Substitutions in an antibody Fv modelled against a bacterial DUF5666 domain-containing protein

The target was a bacterial DUF5666 domain-containing protein, possibly a single domain of it, with the sequence: METTIIHIMESWPLQLVLQSDSVREDVVLDENVRIYRAGVLVDPGVLRPGQRVRVLRRAPDSDTTVTELEIIP

The starting Fv, numbered sequentially along each chain, was: VH: EVQLVESGGGLVQPGGSLRLSCAASGFTYSRLFIHWVRQAPGQGLEWVAYISTFFGRRSYADSVKGRFTISADTSKNTAYLQMNSLRAEDTAVYYCARLTVKQTRNSVGISFDYWGQGTLVTVSS VL: DIQMTQSPSSLSASVGDRVTITCRASQSIGNNLAWYQQKPGKAPKLLIYSASTLESGVPSRFSGSRSGTDFTLTISSLQPEDFATYYCQQLYYGPKWGTFGQGTKVEIK

Structure prediction before any mutation:
């Protein structure tokens, strides 16, 4: 499911506010999160508000922890 | 364990300069978000500046913009606040603090969970 | 910019009293609010994050709640060590945009 990063809480670990339509979700990025852009692993430092993203994987014991994320051009 | 230690405070005349240091331990500086928060005598907390070595970003309160510069040296796990053109109203205890995500299994939030002890800056003629 | 309005600015209370402190955000911040305790000469200490979640090691007499943009810190039975100044902080818009309330000093009656 595609969402938009509407806010980044610049903390450690990183926290994102994601929005799809009118639904907002707060997630935290796992300390070892894998982030992909065009199939290439990229540094979490490239994340910016306004980017479209897809959550690829969440931690098995936490609905709010993202372990894999894809940036959609 | 994360620990933050400020240093470099002291007495300075108006128009003078000081550099504050915030040494971090128990964490790698490449992923550290450090804030400076100050408190004038008898007053509340005022956010001053932050640096994110992770995003390569810096930000300043309007009251200090153009006079203060925040920087970091990742090899020393230390953030710096260079304060120039100091004024009497800059007199305060300066704290460094880390903004982190707090998390339980079903709850997410952010907070300043680690603070240094503070260092006093007195700007007086 | 967002503004946090904290009340009261001070209050006097006795040991054992129920104490209530409020903060109002000028815009919606969801649950992105923290409460801090500060004693003279000391750095602030985190009490509550996400509006209502107690930080580890904080006594259960402290609690937080939210109704819309109104946030409340409650101390159910005030103890001698609770005489301090309390601050709320919004964390949704980041610290650049007016993060702290002005504080509430809780004093011995």

All structures and effects described here are model-based predictions, and none has been tested experimentally.

Following VH Y50K, the target was predicted to be bound about as well as by the starting design. Tyr50, in CDR-H2, had packed against target Glu10 and hydrogen-bonded to it. Lys50 instead formed a salt bridge with target Glu31 in a different binding pose, so the similar outcome did not show that lysine could fill the tyrosine's role. The starting design remained the current lead.

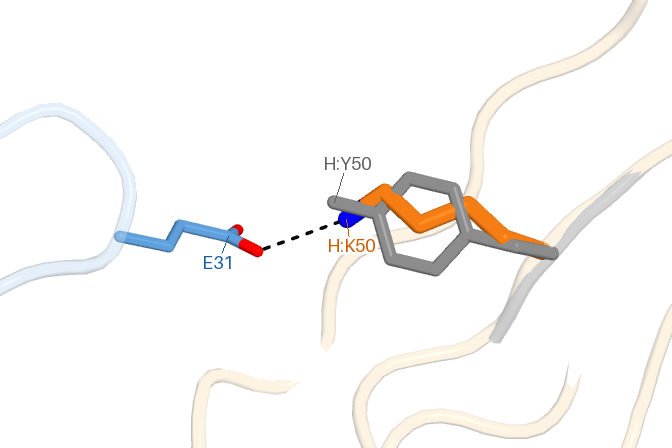
VH Y50K near target Glu31, with the old binder laid onto the new pose; in the close-ups, old side chains are gray, new ones orange and target residues blue. Throughout, dashed lines are the polar contacts of just the one model drawn; the description keeps to bonds found in a majority of the models.

The binder was altered by VH F55Y and VL Y93R. Its predicted grip on the target was thereby loosened, and the pair was dropped. VH Phe55, in CDR-H2, had rested against target Ile8, Glu10, Leu14 and Gly45, while VL Tyr93, in CDR-L3, only grazed target His7. The candidate could not be placed reliably. An added hydroxyl might have suited the largely nonpolar patch poorly, but the effects of the substitutions could not be separated.

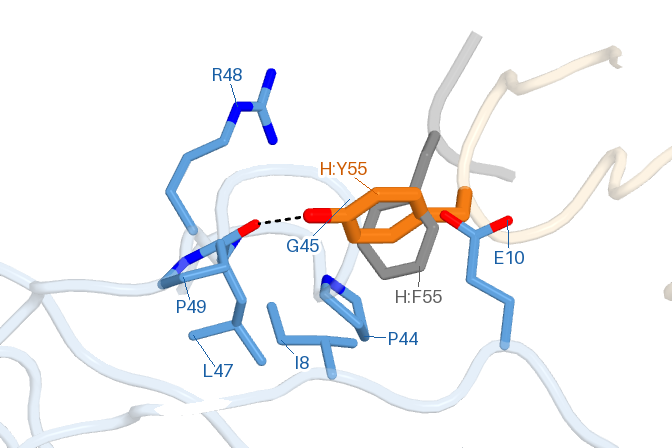
VH F55Y with target Ile8, Glu10, Gly45 and neighbouring residues.

The VH F55L candidate's predicted affinity appeared lower than that of the current lead, and it was set aside. No dependable pose emerged. Leucine is hydrophobic too, but it probably lacked the reach and flat face with which phenylalanine spanned target Ile8, Glu10, Leu14 and Gly45.

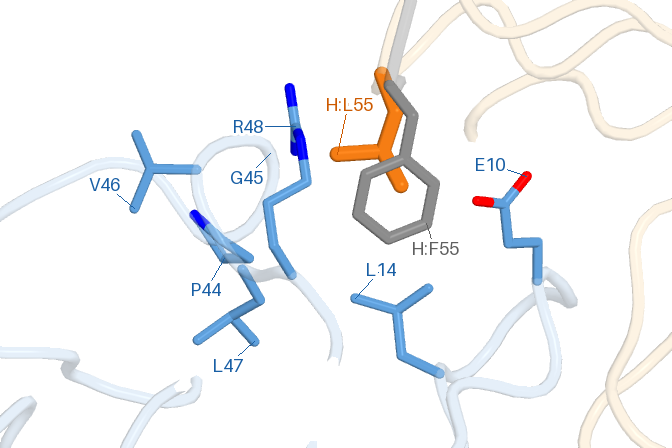
VH F55L laid onto the earlier design's pose, near target Glu10, Leu14 and Gly45.

After VH R31W, modelled binding was about equal to that of the current lead, which was retained. Arg31, in CDR-H1, had packed against target Trp12, and Trp31 did the same. Either a long aliphatic stem or an aromatic ring apparently sufficed for this contact, and the positive charge seemed dispensable.

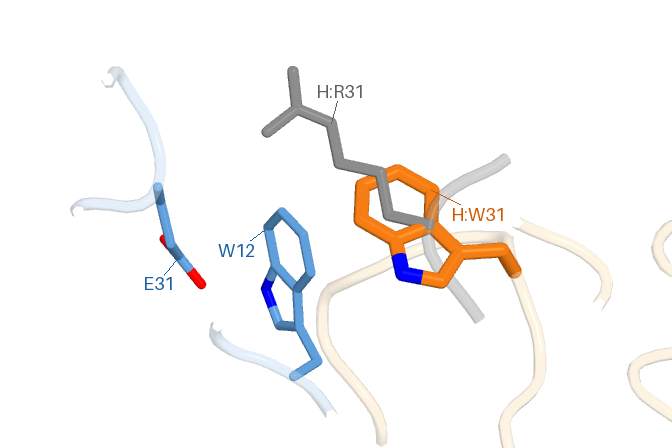
VH R31W with target Trp12 and Glu31.

VH F33R and VH V101F were introduced together. The computed hold on the target weakened, and neither was kept. Phe33, in CDR-H1, had covered target Glu10, Ser11, Trp12 and Leu14. Val101, in CDR-H3, had touched target Pro13 and Val28 and made a main-chain hydrogen bond with target Trp12. With no trustworthy pose for the candidate, loss of aromatic packing at position 33 and crowding at position 101 were both plausible causes.

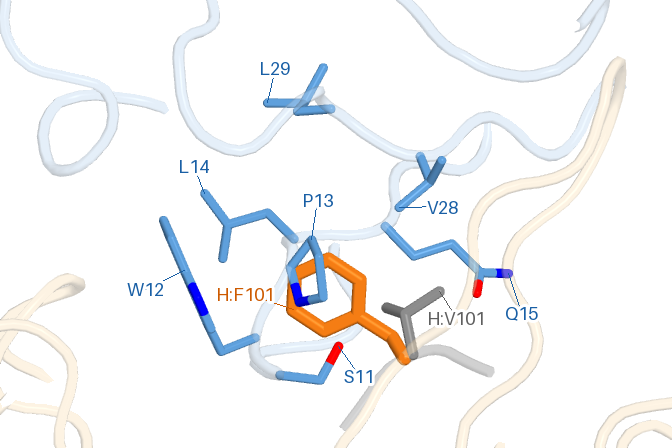
VH V101F laid onto the earlier design's pose, near target Trp12, Pro13 and Val28.

The expected affinity of the VH F27Y candidate roughly matched that of the current lead, and it was not adopted. Neither ring at this CDR-H1 position made lasting contact with the target, so the new hydroxyl had no evident partner there. VH Phe54 lost its contact with target Trp12, without apparent cost.

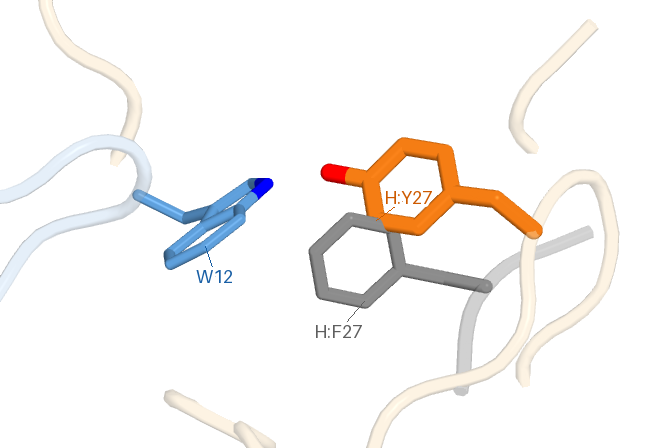
VH F27Y with target Trp12.

With VH G109L, the target was predicted to be bound less well than by the current lead, which stayed in place. Gly109, in CDR-H3, had only brushed target Gln15, and the leucine candidate gave no reliable pose. The position may have had little room for a side chain, or the loop may have needed a backbone conformation that glycine adopts most easily.

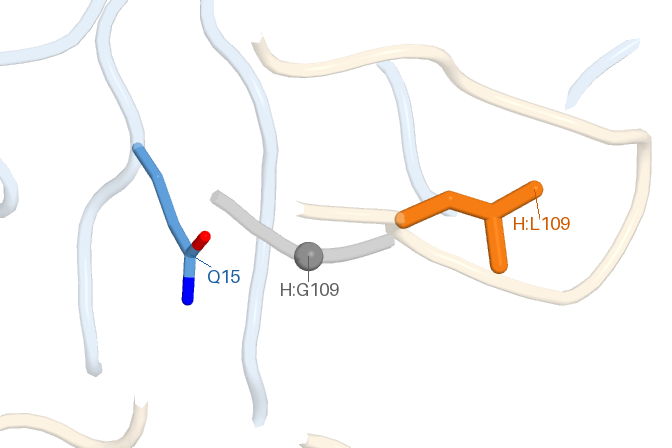
VH G109L with target Gln15.

Another candidate carried VH F54I. Its modelled grip was looser than the current lead's, and it was discarded. Phe54, in CDR-H2, had lain against a nonpolar patch formed by target Trp12, Leu14 and the helical Pro44 and Gly45. The isoleucine candidate could not be positioned with confidence. Its shorter side chain, branched close to the backbone, may have fitted this surface poorly.

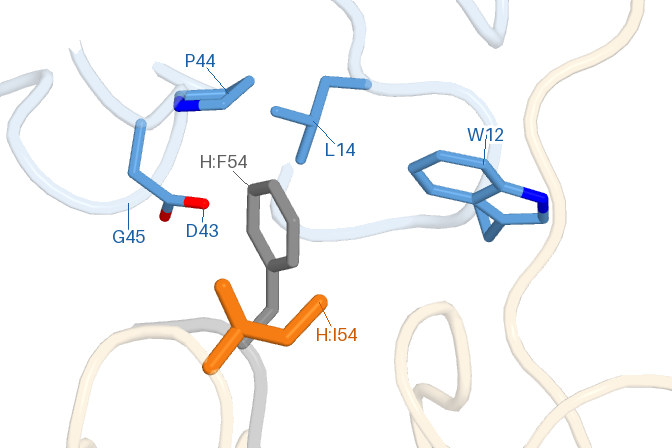
VH F54I laid onto the earlier design's pose, near target Trp12, Leu14, Pro44 and Gly45.

The VH F54M candidate's computed affinity appeared higher, and it became the current lead. Met54 kept the contacts with target Trp12, Leu14, Pro44 and Gly45, and VL Trp97 newly packed against target Glu10. An aromatic ring was therefore not required here. Long, unbranched and flexible, methionine probably conformed to the patch better than either phenylalanine or isoleucine.

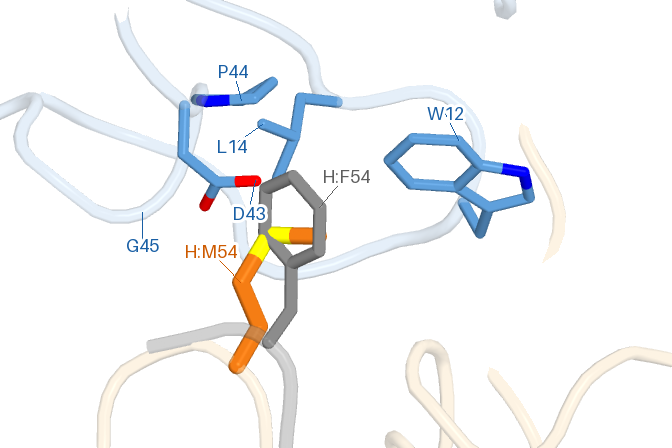
VH F54M with target Trp12, Leu14, Pro44 and Gly45.

Following VH Q103S, predicted binding was about as strong as for the current lead, which was unchanged. Gln103, in CDR-H3, had packed against target Val28 and hydrogen-bonded to target Thr64 and Thr65. Ser103 kept only the bond to Thr64, while VH Val101 gained contact with target Gln15. A small hydroxyl side chain seemed an adequate partner for this polar target loop.

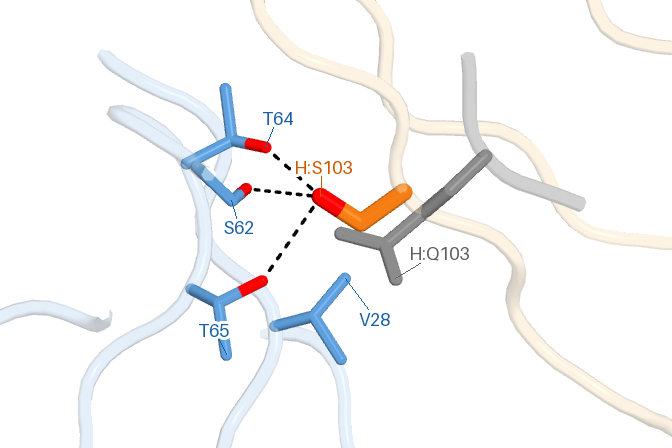
VH Q103S with target Val28, Ser62, Thr64 and Thr65.

The binder was modified by VL L91R. Its expected hold on the target stayed much as it was, and the substitution was not carried forward. Leu91, in CDR-L3, had made only glancing contact with target Met9, and Arg91 found no stable partner. Although the pose shifted, little appeared to depend on this side chain.

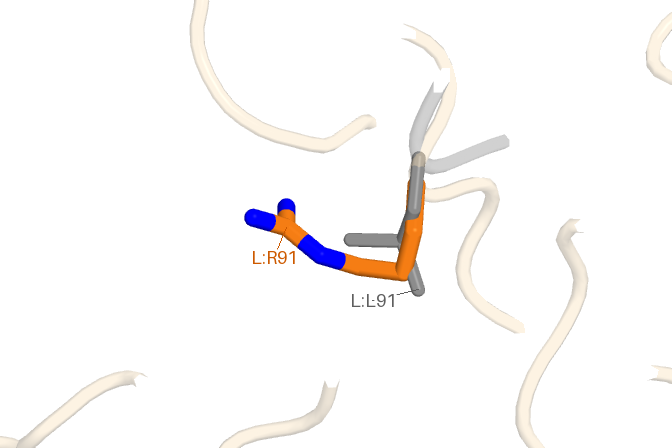
VL L91R, with no target residue close enough to be drawn.

The candidate combining VH V101A and VH Q103S had a far higher predicted affinity and became the current lead. Ala101 gave up valine's contact with target Pro13 but stayed against target Val28. Ser103, like the glutamine, packed on Val28, and it hydrogen-bonded to target Thr65 but not Thr64. Nearby, the backbone of VH Thr104 gained hydrogen bonds to target Ser62 and Thr64, and VH Arg105 formed a main-chain bond with target Asp63. VL Trp97 lost contact with target Glu10.

The smaller side chains plausibly let CDR-H3 settle against the target's Ser62 to Thr65 loop. Because Q103S alone had made little difference, V101A was implicated, but whether it worked independently or needed the serine was not established.

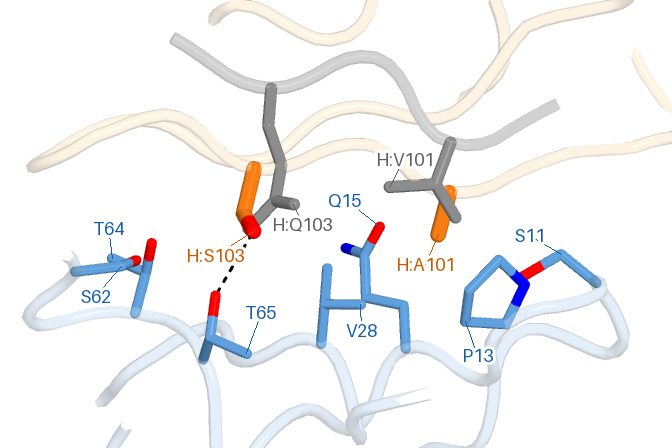
VH V101A and Q103S with target Pro13, Val28, Ser62, Thr64 and Thr65.

When VH F55L was made in this new background, the target was predicted to be bound far less well, and Phe55 was retained. Leu55 touched only target Glu10, losing Ile8, Leu14 and Gly45, and VH Met54 came away from target Trp12. New polar contacts did not compensate: VH Ala101 made a main-chain bond with target Trp12, VH Ser103 a hydrogen bond to target Ser62, and VH Arg105 a salt bridge with target Asp63. This supported the inference that the patch needed the breadth of a ring.

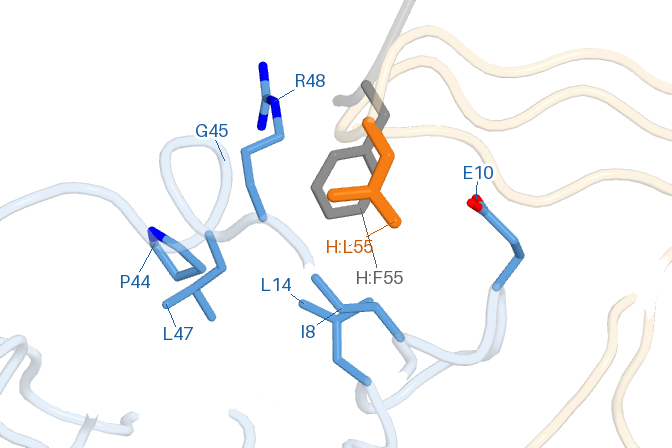
VH F55L with target Ile8, Glu10, Leu14 and Gly45.

VH R105T was then introduced. The modelled grip remained about the same, and the current lead was kept. The main-chain bond from this CDR-H3 position to target Asp63 disappeared, as did the bond from VH Thr104 to target Ser62, while VH Ala101 gained contact with target Gln15. Thr105 had no persistent contact of its own, so neither the charge nor those particular bonds seemed essential.

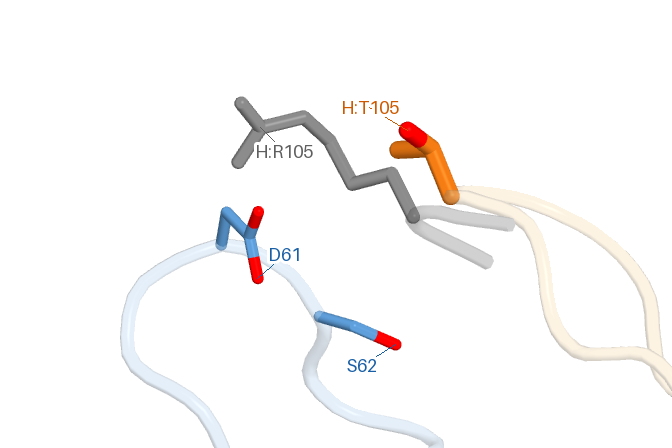
VH R105T with target Asp61 and Ser62.

The computed affinity of the VH G109S candidate fell below that of the current lead, and it was dropped. Ser109 did not maintain glycine's light touch on target Gln15. In addition, VH Met54 lost target Trp12 and VH Ala101 lost target Val28. Since both serine and leucine fared worse, glycine probably served the shape of CDR-H3 more than any direct contact.

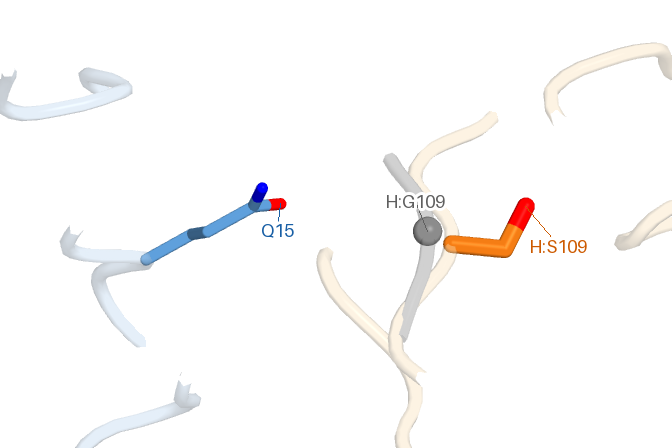
VH G109S with target Gln15.

Following VH S103N, the target was expected to be bound more weakly than by the current lead, and serine was kept. Asn103 left target Val28 and Thr65 for a different region, hydrogen-bonding to the backbone of target Ile8, packing against target Glu10 and bonding to it through its own backbone. The bonds from VH Thr104 to target Ser62 and from VH Arg105 to target Asp63 were lost, as was packing of VL Trp97 on target Met9. Size alone was an unlikely explanation, since the larger glutamine had been accommodated earlier; asparagine's geometry may have favored a poorer arrangement.

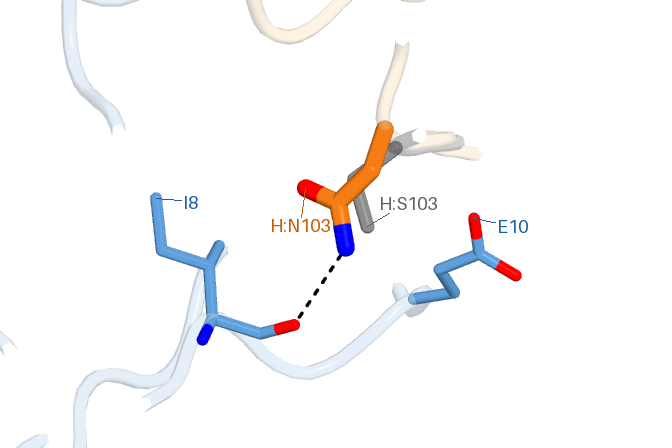
VH S103N near target Ile8 and Glu10, with the old binder laid onto the new pose.

The binder was altered by VH M54G and VH T104N. Its predicted grip was greatly loosened, and the current lead stood. Gly54 merely skimmed target Gly45, leaving Trp12, Leu14 and Pro44 without methionine's packing, and VH Phe55 also lost target Gly45. Asn104 kept the backbone bond to target Thr64 but not that to Ser62, while VH Ser103 gained a bond to Thr64. The lost hydrophobic packing was the likelier cause, although neither substitution was examined alone.

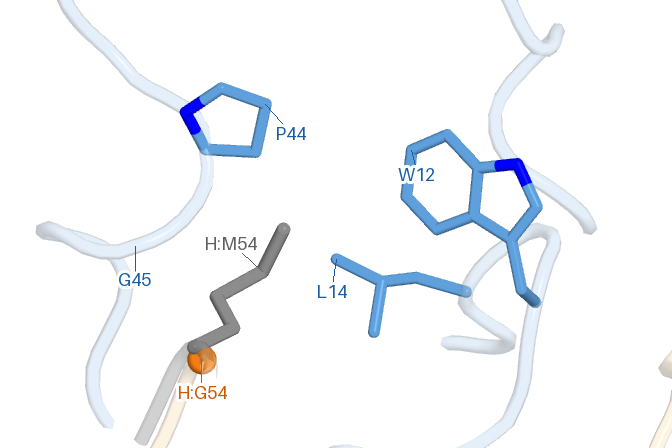
VH M54G with target Trp12, Leu14, Pro44 and Gly45.

The VL N32Y candidate's predicted affinity appeared higher than that of the current lead, which it replaced. Asn32, in CDR-L1, had not consistently engaged the target. Tyr32 packed against target Met9 and Asp26 and hydrogen-bonded to Asp26. VL Tyr93 also gained a hydrogen bond to target Arg24, while VL Trp97 lost contact with Met9. Tyrosine probably suited this mixed strand surface because it reached farther and offered both a ring for the methionine and a hydroxyl for the aspartate.

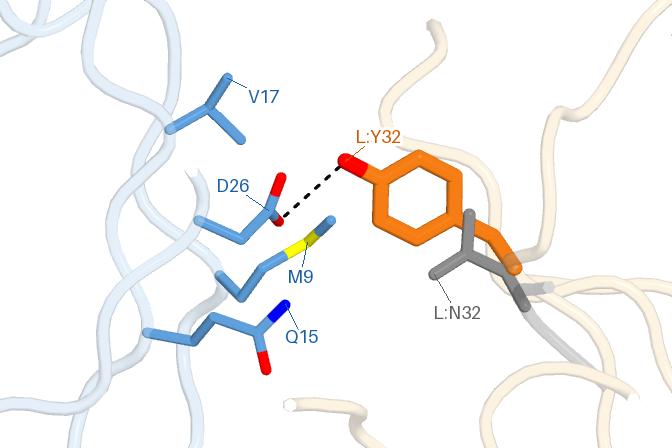
VL N32Y with target Met9, Gln15, Val17 and Asp26.

The best design overall carried VH F54M, V101A and Q103S together with VL N32Y. It was predicted to bind far better than the starting design, and its interface was modelled with confidence. Its sequence was: VH: EVQLVESGGGLVQPGGSLRLSCAASGFTYSRLFIHWVRQAPGQGLEWVAYISTMFGRRSYADSVKGRFTISADTSKNTAYLQMNSLRAEDTAVYYCARLTAKSTRNSVGISFDYWGQGTLVTVSS VL: DIQMTQSPSSLSASVGDRVTITCRASQSIGNYLAWYQQKPGKAPKLLIYSASTLESGVPSRFSGSRSGTDFTLTISSLQPEDFATYYCQQLYYGPKWGTFGQGTKVEIK

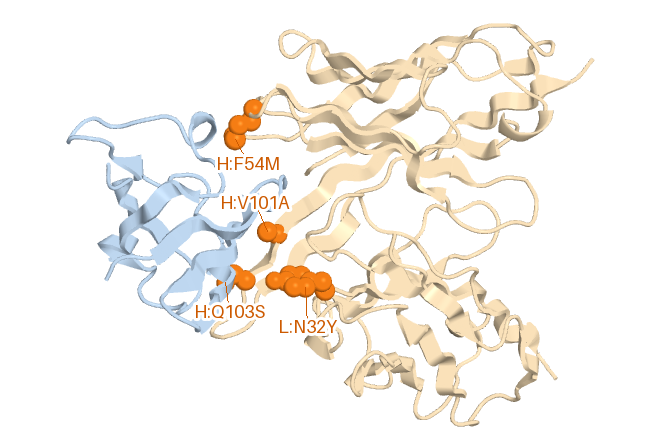
The whole final complex, with the target pale blue, the binder pale orange and side chains that differ from the start as orange spheres.

Taken together, the predictions favored broad hydrophobic coverage of target Ile8, Trp12, Leu14, Pro44 and Gly45, best supplied by a long, flexible methionine at VH position 54 and a phenylalanine ring at 55. Beside these, VH Phe33 covered target Glu10 to Trp12, VH Tyr50 and Arg57 gave Glu10 a hydrogen bond and a salt bridge, and VH Leu99 bonded to the Trp12 main chain, although their individual importance was less well established.

In CDR-H3, the predictions favored small residues at VH 101 and 103, alanine and serine together, against target Val28, with the adjoining backbone bonded to the target's Ser62 to Thr64 segment. They also favored glycine at VH 109, between Val108 and Ile110, which packed on the target's strands around Gln15. On the light chain, tyrosines at VL 32 and 93 paired ring packing on target Met9 with hydrogen bonds to target Asp26 and Arg24, respectively.

The models disfavored shorter, branched side chains at VH 54 and 55, asparagine at VH 103, and both replacements for VH Gly109. Glycine at VH 54, tyrosine at VH 55, arginine at VH 33 or VL 93, phenylalanine at VH 101 and asparagine at VH 104 appeared only in unfavorable pairs and so remained suspect. The substitutions tried at VH 27, 31 and 105 and at VL 91 made little predicted difference.